# Antibody Fv design against NADH dehydrogenase [ubiquinone] 1 alpha subcomplex subunit 2

Target sequence: MGITLFRLASFTPKLKELRIILDPKGDTSKGVREYVERFYPNLKKSNPDLPILVRECSGVQPRLYARYGNGKEVSLSLANHAAPDIHKNLEAVGK

Starting Fv, numbered sequentially along each chain: VH: QVQLVQSGAEVKKPGASVKVSCKASGYDFTRYSMHWVRQAPGQGLEWMGYINPSNGSTKYNEKFRGKATMTSDTSASTAYMELSSLRSDDTAVYYCARDLIGTLYFPYWGQGTTVTVSS VL: DIVMTQSPSTLSASVGDRVTITCKASQDIKDELAWYQQKPGKAPKLLISDANKLQSGVPSRFSGSGSGTEFTLTISSLQPDDFATYFCQQDYNQPATFGQGTKLEIK

A model of the two together, with the target as the first chain:
């Protein structure tokens, strides 16, 4: 269990939306399912005005989407990442 | 160290097309957007758009929609921009540039590719 | 599109001078402005992001200030290496737009 999982800072106000797409059963989504289950309440609590949307879809490869105030969208694969690596991806998009 | 190395100078006739490449190294190519910026002779800088290599999605400045086509090859860590139906006013230096995540700020630039369009 | 207007277009100064370049945005862009330096035949170099955040490796004589619609780049003691063209650029909305440039000439 990485200590970084408990060091969420408030994300940049430039970040306007996060979307997490995952497979409820697929092996490649195991880490992201664990991350969402364990950390979504804290993530939402630390960022109460930020929409953080989790969508489950069978057969998808898991992905993170971030949308910013300048209209830019970034997308990162979450496939086969452990929960600490998922956390690093969220920190990167929220800086 | 982050490096962006672009293809060499091109001389083209009006009506032709050109494809400029930008090979990236020193970072995870799929984590950052790749942008294209042009600079006509003696002129300022114009943002043309970007591609997200992780999923191939693109966003174009409307001025260049239909003129520019941006693609990437993640296995080669290379971004491409193709300019079609070239005109003399497409003569410029074309830069690839890597952003900071979520921004349109460019800490890293390629060396530039001069495209000259003349009869 | 957000229009970025720089002044002056050309600035002549001597080594050791304090110089200031101004950039105006056509609308409120908060602090979402960058400054670039470009030397002839070379790509632009990012100096400052978010109005006042100095990039790694950029000399401390460079500083930025401003918010909203008016921004400045200041070089506190001009060095020979600072002879270049400077551009501002907004990050507030797409398309990203640049100022027309300010050419800094050493007297």
């Amino acid at each position: 269990m990485g200590i970084t999982l408990f060091r969420l800072a408030s994300f940049t106000p430039k970040l306007k939306e996060l979307r997490i797409i995952l497979d409820p059963k697929g092996d490649t989504s195991k880490g992201v399912r664990e991350y969402v289950e364990r950390f979504y309440p804290n993530l939402k609590k630390s960022n109460p005005d930020l929409p953080i949307l989790v969508r489950e879809c069978s057969g998808v490869q898991p992905r993170l989407y971030a949308r910013y105030g300048n209209g830019k969208e970034v997308s990162l694969s979450l496939a086969n990442h452990a929960a600490p690596d998922i956390h690093k991806n969220l920190e990167a998009v929220g800086k | 160290q982050v490096q962006l190395v672009q293809s060499g100078a091109e001389v083209k006739k009006p009506g032709a097309s050109v494809k400029v490449s930008c090979k990236a190294s020193g970072y995870d190519f799929t984590r950052y957007s790749m942008h294209w910026v042009r600079q006509a002779p003696g002129q300022g800088l114009e943002w043309m758009g970007y591609i997200n290599p992780s999923n191939g999605s693109t966003k174009y400045n409307e001025k260049f929609r239909g003129k520019a086509t941006m693609t990437s090859d993640t296995s080669a860590s290379t971004a491409y921009m193709e300019l079609s139906s070239l005109r003399s006013d497409d003569t410029a230096v074309y830069y690839c540039a890597r952003d900071l995540i979520g921004t349109l700020y460019f800490p890293y630039w390629g060396q530039g590719t001069t495209v000259t369009v003349s009869s | 599109d957000i229009v970025m207007t720089q002044s002056p277009s050309t600035l002549s100064a001597s080594v050791g001078d304090r110089v200031t370049i101004t950039c105006k945005a056509s609308q409120d862009i908060k602090d979402e402005l960058a400054w670039y330096q470009q030397k002839p035949g070379k790509a632009p170099k990012l100096l400052i992001s978010d109005a006042n955040k100095l990039q790694s490796g950029v000399p401390s004589r460079f500083s930025g200030s401003g918010s909203g619609t008016e921004f400045t780049l200041t070089i506190s003691s001009l060095q020979p290496d600072d002879f270049a063209t400077y551009f501002c650029q907004q990050d507030y909305n797409q398309p990203a737009t640049f100022g027309q440039g300010t050419k800094l000439e050493i007297k």

All structures and binding outcomes here are model predictions, and experiments might show otherwise.

(1) Light-chain p.Asp91Ser changes a CDR-L3 aspartate that forms a salt bridge with target Lys14 and a hydrogen bond with target Asn70. The variant shows reduced predicted binding and is dropped. Ser91 only grazes Asn70, and light-chain Gln94 loses its bond to that residue's backbone. Short and uncharged, serine is probably unable to hold these two loop residues.

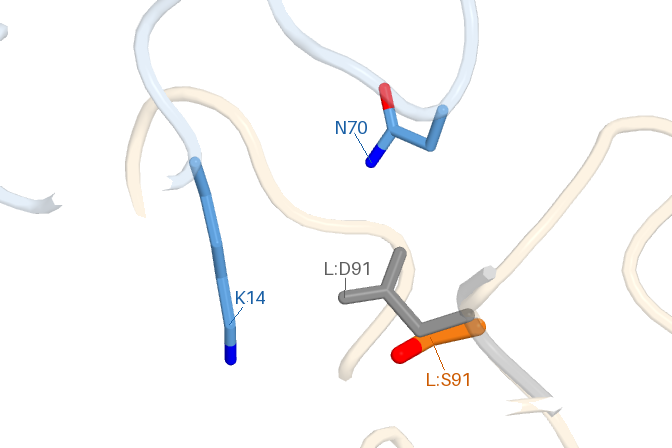
Light-chain p.Asp91Ser near target Lys14 and Asn70, with the old side chain gray, the new one orange and target residues blue. In every panel, a dashed line is a polar contact in that particular model; the text counts only contacts that most of the models share.

(2) Heavy-chain p.Ser33Lys replaces a CDR-H1 serine that hydrogen-bonds to target Lys72. The prediction is a far worse binder, so the starting design stays. No reliable pose emerges, but a long, positive side chain would plausibly crowd and repel Lys72.

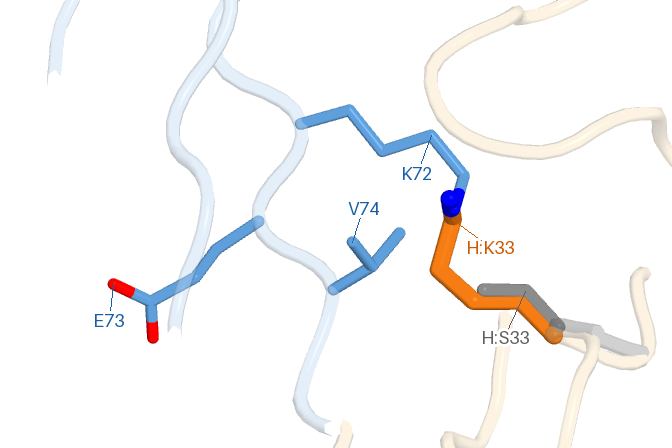
Heavy-chain p.Ser33Lys, laid onto the earlier design's pose, near target Lys72, Glu73 and Val74.

(3) Heavy-chain p.Asp99Thr changes the CDR-H3 aspartate that forms a salt bridge with target Lys72. The edit is expected to make binding far weaker than in the best design so far, and is dropped. The complex cannot be modelled with confidence. The likely cost is the lost negative charge, which a threonine hydroxyl cannot supply.

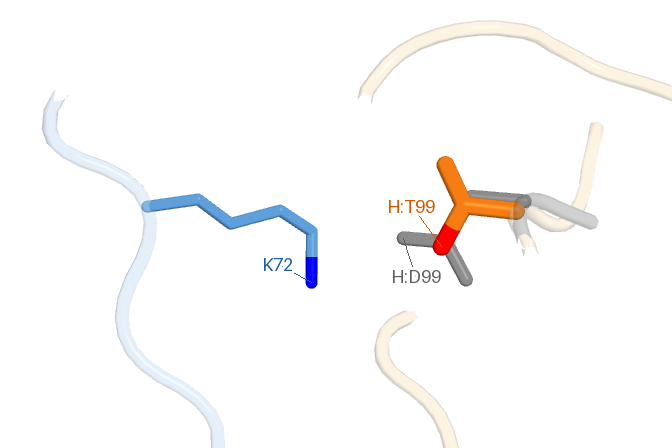
Heavy-chain p.Asp99Thr near target Lys72.

(4) Heavy-chain p.Ile101His replaces a CDR-H3 isoleucine resting against Val93 on a target helix. This variant is predicted to bind more loosely and is set aside. His101 contacts target Ala92 and Val93 and makes a backbone hydrogen bond to target Lys72, but light-chain Asp91 loses its links to target Lys14 and Asn70. Accommodating the ring may shift the Fv at the light chain's expense.

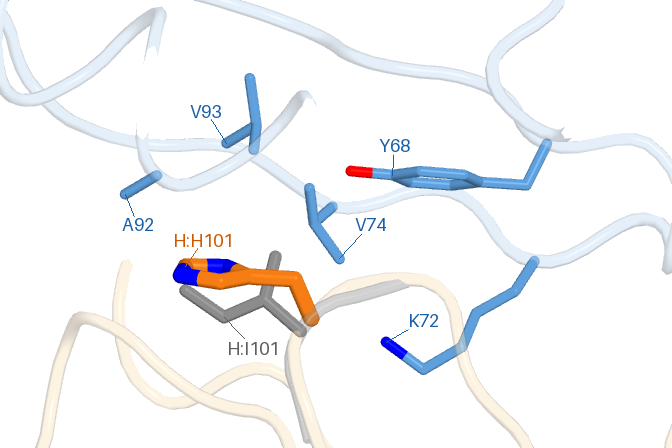
Heavy-chain p.Ile101His near target Tyr68, Lys72, Val74, Ala92 and Val93.

(5) Heavy-chain p.Asp99Tyr puts an aromatic ring in place of the salt-bridge partner of target Lys72. The variant shows greatly reduced computed binding, and Asp99 stays. There is no dependable pose to inspect. Since both threonine and tyrosine fare badly here, missing charge is a likelier common cause than size.

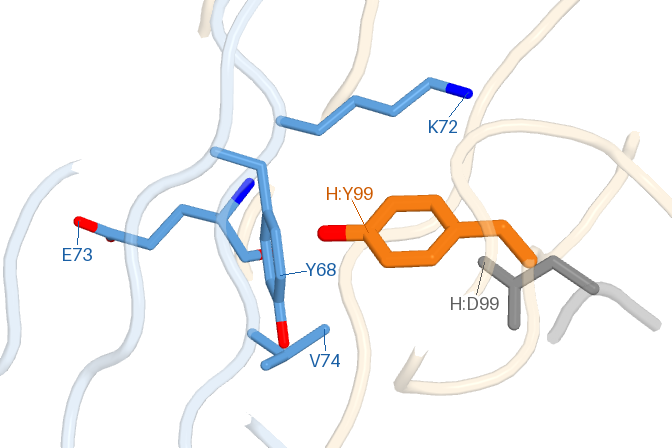
Heavy-chain p.Asp99Tyr near target Tyr68, Lys72, Glu73 and Val74.

(6) Heavy-chain p.Tyr50Phe (CDR-H2) comes with light-chain p.Asp50Tyr (CDR-L2). The original tyrosine lies against target Lys72 and hydrogen-bonds to the backbone of target Glu73, while the aspartate pairs with target Lys14. The result is a far worse predicted binder, and neither edit is kept. The pose is uncertain. Removing the hydroxyl, the charge or both could be responsible.

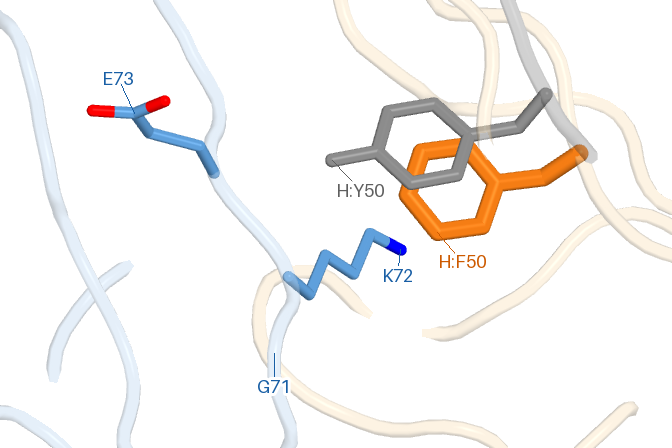
Heavy-chain p.Tyr50Phe near target Gly71, Lys72 and Glu73.

(7) Heavy-chain p.Arg31Phe (CDR-H1) comes with heavy-chain p.Asn55Asp (CDR-H2). Arg31 contacts target Leu76 and hydrogen-bonds to target Asn89, while Asn55 only brushes target Arg63, Tyr65 and Ser75. The pair is expected to strengthen binding, and this becomes the best design so far. Phe31 sits against target Leu76 and Ala92, and Asp55 hydrogen-bonds to Ser75. Light-chain Asp91 loses its salt bridge, and light-chain Gln94 its bond to the target Asn70 backbone. A ring on nonpolar surface, the new hydrogen bond or both may outweigh those losses.

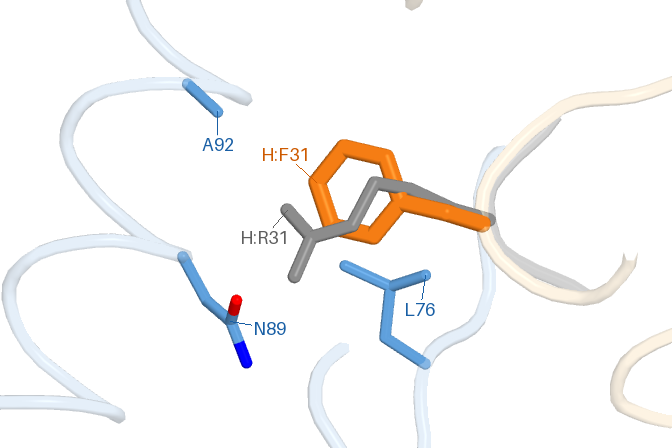
Heavy-chain p.Arg31Phe near target Leu76, Asn89 and Ala92.

(8) Heavy-chain p.Ser54Ile changes a CDR-H2 serine that hydrogen-bonds to target Arg63 and the backbone of target Ser75. The variant is modelled as binding far more loosely and is dropped. Ile54 makes only faint contact. Heavy-chain Tyr50 and light-chain Gln94 lose bonds to the target backbone, and heavy-chain Ile101 loses contact with target Val74. A branched, nonpolar side chain probably disrupts the close fit along this strand.

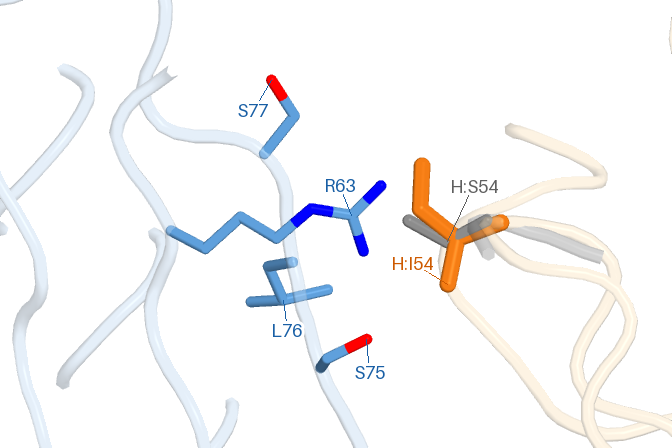
Heavy-chain p.Ser54Ile near target Arg63, Ser75, Leu76 and Ser77.

(9) Heavy-chain p.Phe31Leu and p.Asn52Tyr replace the ring on target Leu76 and Ala92 and a CDR-H2 asparagine that currently just grazes target Val74. The variant shows reduced predicted binding and is not kept. Tyr52 contacts target Val74 and Ser75, bonding to the latter's backbone, and light-chain Asp91 regains its salt bridge. However, Leu31 hardly reaches Leu76, heavy-chain Tyr50 loses its hydrogen bond, and heavy-chain Ile101 leaves Val74. These losses seem to dominate, though neither edit is isolated.

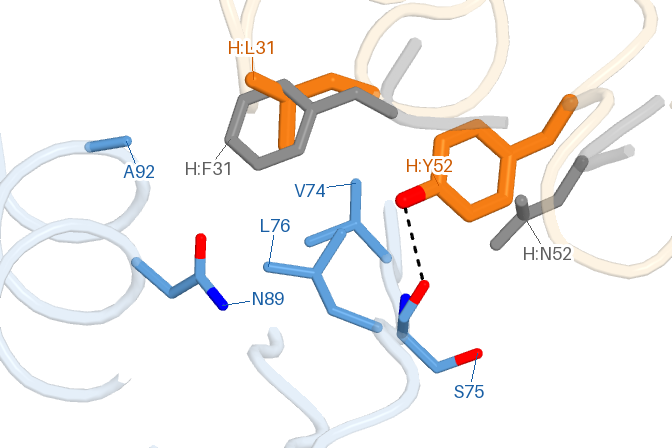
Heavy-chain p.Asn52Tyr and p.Phe31Leu near target Val74, Ser75, Leu76, Asn89 and Ala92.

(10) Heavy-chain p.Ser33Val removes a hydroxyl bonded to target Lys72, while light-chain p.Lys30Asp reverses a CDR-L1 charge that has no lasting target contact. The prediction is a far worse binder, and both edits are dropped. No trustworthy pose is available. Together with variant 2, this suggests that heavy-chain position 33 needs a small polar residue, although the light-chain edit may contribute.

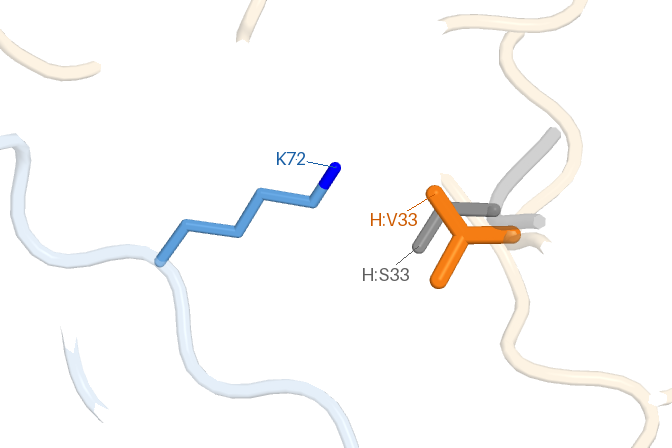
Heavy-chain p.Ser33Val near target Lys72.

(11) Heavy-chain p.Asn52Asp and light-chain p.Lys30Ile alter the asparagine grazing target Val74 and the same unengaged lysine. They are expected to weaken binding greatly and are not kept. Asp52 skims target Val74 and Ser75, and Ile30 finds no stable partner. Heavy-chain Leu104 gains contact with target Asn70 and light-chain Glu32 pairs with target Lys14, while light-chain Asp91 loses its bond to Asn70. These contacts do not explain so large a drop.

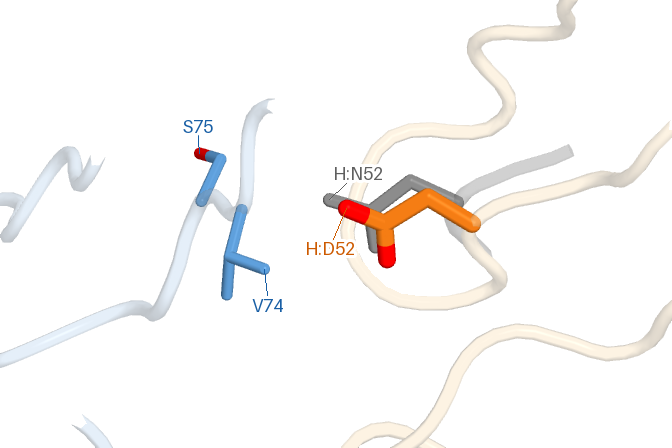
Heavy-chain p.Asn52Asp near target Val74 and Ser75.

(12) Heavy-chain p.Thr30Tyr (CDR-H1) comes with light-chain p.Tyr92Gln (CDR-L3). Thr30 lightly touches target Leu76, as Tyr92 does target Gly69 and Asn70. This variant is predicted to bind more tightly, and both edits carry forward. Tyr30 lies against Leu76 and hydrogen-bonds to the backbone of target Ser77, while Gln92 remains peripheral. Among other shifts, heavy-chain Asn52, Asp55 and Thr103 gain contacts, and heavy-chain Ser54 loses its bond to target Arg63. Tyrosine's longer reach is a plausible cause, but the two edits are not tested apart.

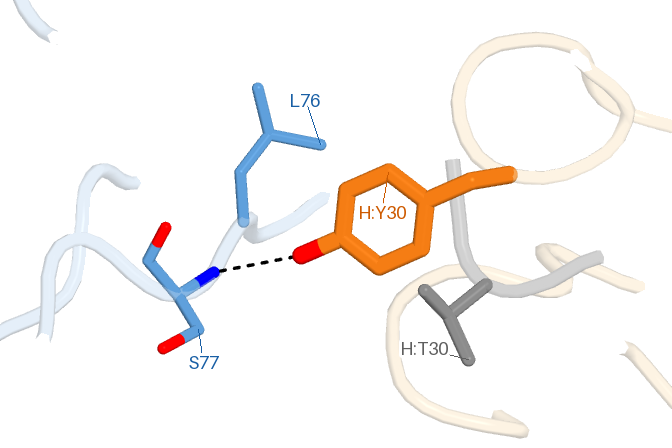
Heavy-chain p.Thr30Tyr near target Leu76 and Ser77.

(13) Heavy-chain p.Ile101Gln replaces the isoleucine resting on target Val93. The variant shows improved computed binding and becomes the best design so far. Gln101 keeps the Val93 contact and adds a hydrogen bond to the backbone of target Ala92. Its flexible chain probably brings an amide to the helix without the light-chain disturbance seen with histidine.

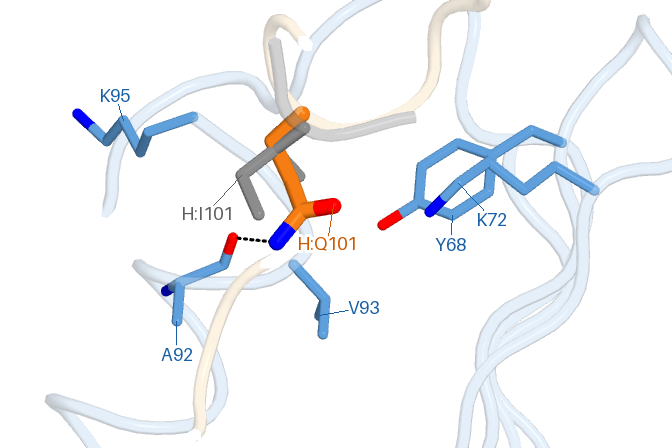
Heavy-chain p.Ile101Gln near target Tyr68, Lys72, Ala92, Val93 and Lys95.

(14) Heavy-chain p.Phe31Leu comes with heavy-chain p.Asn52Met. Phe31 now covers target Leu76, Lys88, Asn89 and Ala92, while Asn52 contacts target Val74 and bonds to the backbone of target Glu73. The result is a worse predicted binder, and both edits are dropped. Leu31 retains only Ala92 and Met52 only Val74, and heavy-chain Tyr50 also loses its bond to Glu73. Reduced coverage and lost backbone bonding may both matter.

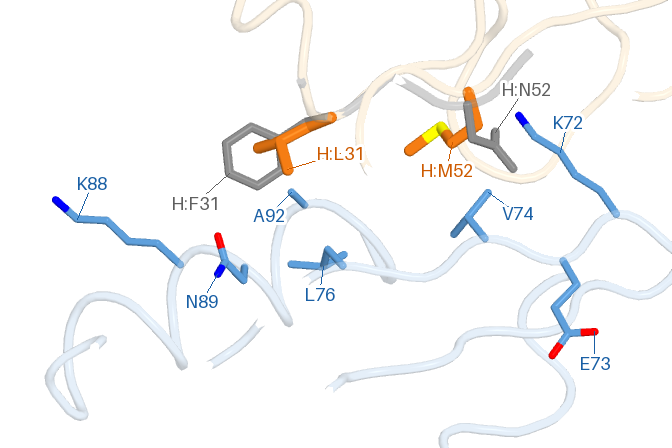
Heavy-chain p.Phe31Leu and p.Asn52Met near target Glu73, Val74, Leu76, Lys88, Asn89 and Ala92.

(15) Heavy-chain p.Phe31Leu and p.Ser54Asn replace that same ring and a serine that contacts target Leu76 and bonds to the target Ser75 backbone. The pair is expected to make binding far weaker and is not kept. Leu31 touches target Leu76 and Ala92, while Asn54 keeps Leu76 and bonds to target Arg63 and the target Ser77 backbone. Heavy-chain Tyr30 loses its hold on Leu76 and Ser77, and heavy-chain Tyr50 loses its hydrogen bond. The larger Asn54 may displace Tyr30, though Leu31 could share the blame.

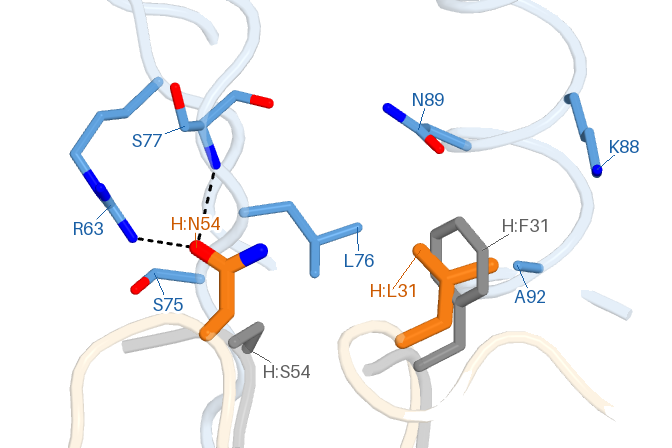
Heavy-chain p.Phe31Leu and p.Ser54Asn near target Arg63, Ser75, Leu76, Ser77 and Ala92.

The best design overall is variant 13, which carries heavy-chain p.Thr30Tyr, p.Arg31Phe, p.Asn55Asp and p.Ile101Gln with light-chain p.Tyr92Gln. It is predicted to bind far better than the start, through a confidently modelled interface.

Final Fv: VH: QVQLVQSGAEVKKPGASVKVSCKASGYDFYFYSMHWVRQAPGQGLEWMGYINPSDGSTKYNEKFRGKATMTSDTSASTAYMELSSLRSDDTAVYYCARDLQGTLYFPYWGQGTTVTVSS VL: DIVMTQSPSTLSASVGDRVTITCKASQDIKDELAWYQQKPGKAPKLLISDANKLQSGVPSRFSGSGSGTEFTLTISSLQPDDFATYFCQQDQNQPATFGQGTKLEIK

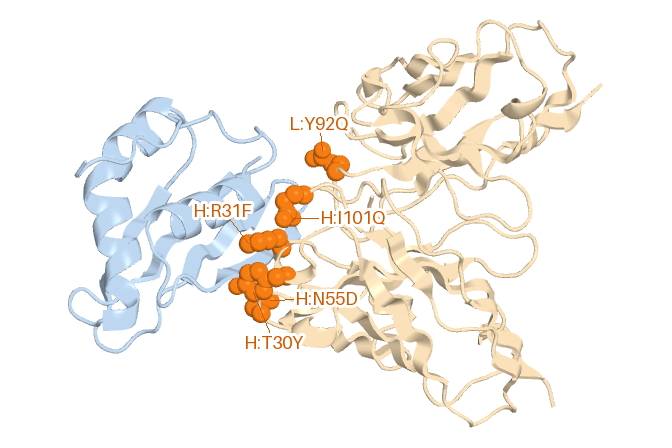
The final complex, with the target pale blue, the binder pale orange and side chains that differ from the start as orange spheres.

The predictions favor a binder that meets two target lysines with acidic side chains. Target Lys72 pairs with heavy-chain Asp99, supported by the small hydroxyl-bearing Ser33 and the ring of Tyr50 on the same chain. Target Lys14 pairs with light-chain Glu32, Asp50 and Asp91, the last also holding target Asn70.

Along the target strand from Glu73 to Ser77, they favor hydrogen bonds to the backbone, supplied by heavy-chain Tyr50, Asn52, Ser54, Asp55 and Tyr30. Target Leu76 and the neighboring helix appear to suit aromatic rings at heavy-chain positions 30 and 31, although each arrives alongside another edit. Glutamine at heavy-chain position 101, which combines packing with a bond to the helix backbone, is the only gain traced to a single edit.

The predictions argue against neutralizing heavy-chain Asp99 or light-chain Asp91, enlarging heavy-chain Ser33 or Ser54, and placing histidine at heavy-chain position 101. With less certainty, since the evidence comes from paired edits, they also disfavor trimming heavy-chain Phe31 to leucine or replacing heavy-chain Asn52, heavy-chain Tyr50 or light-chain Asp50.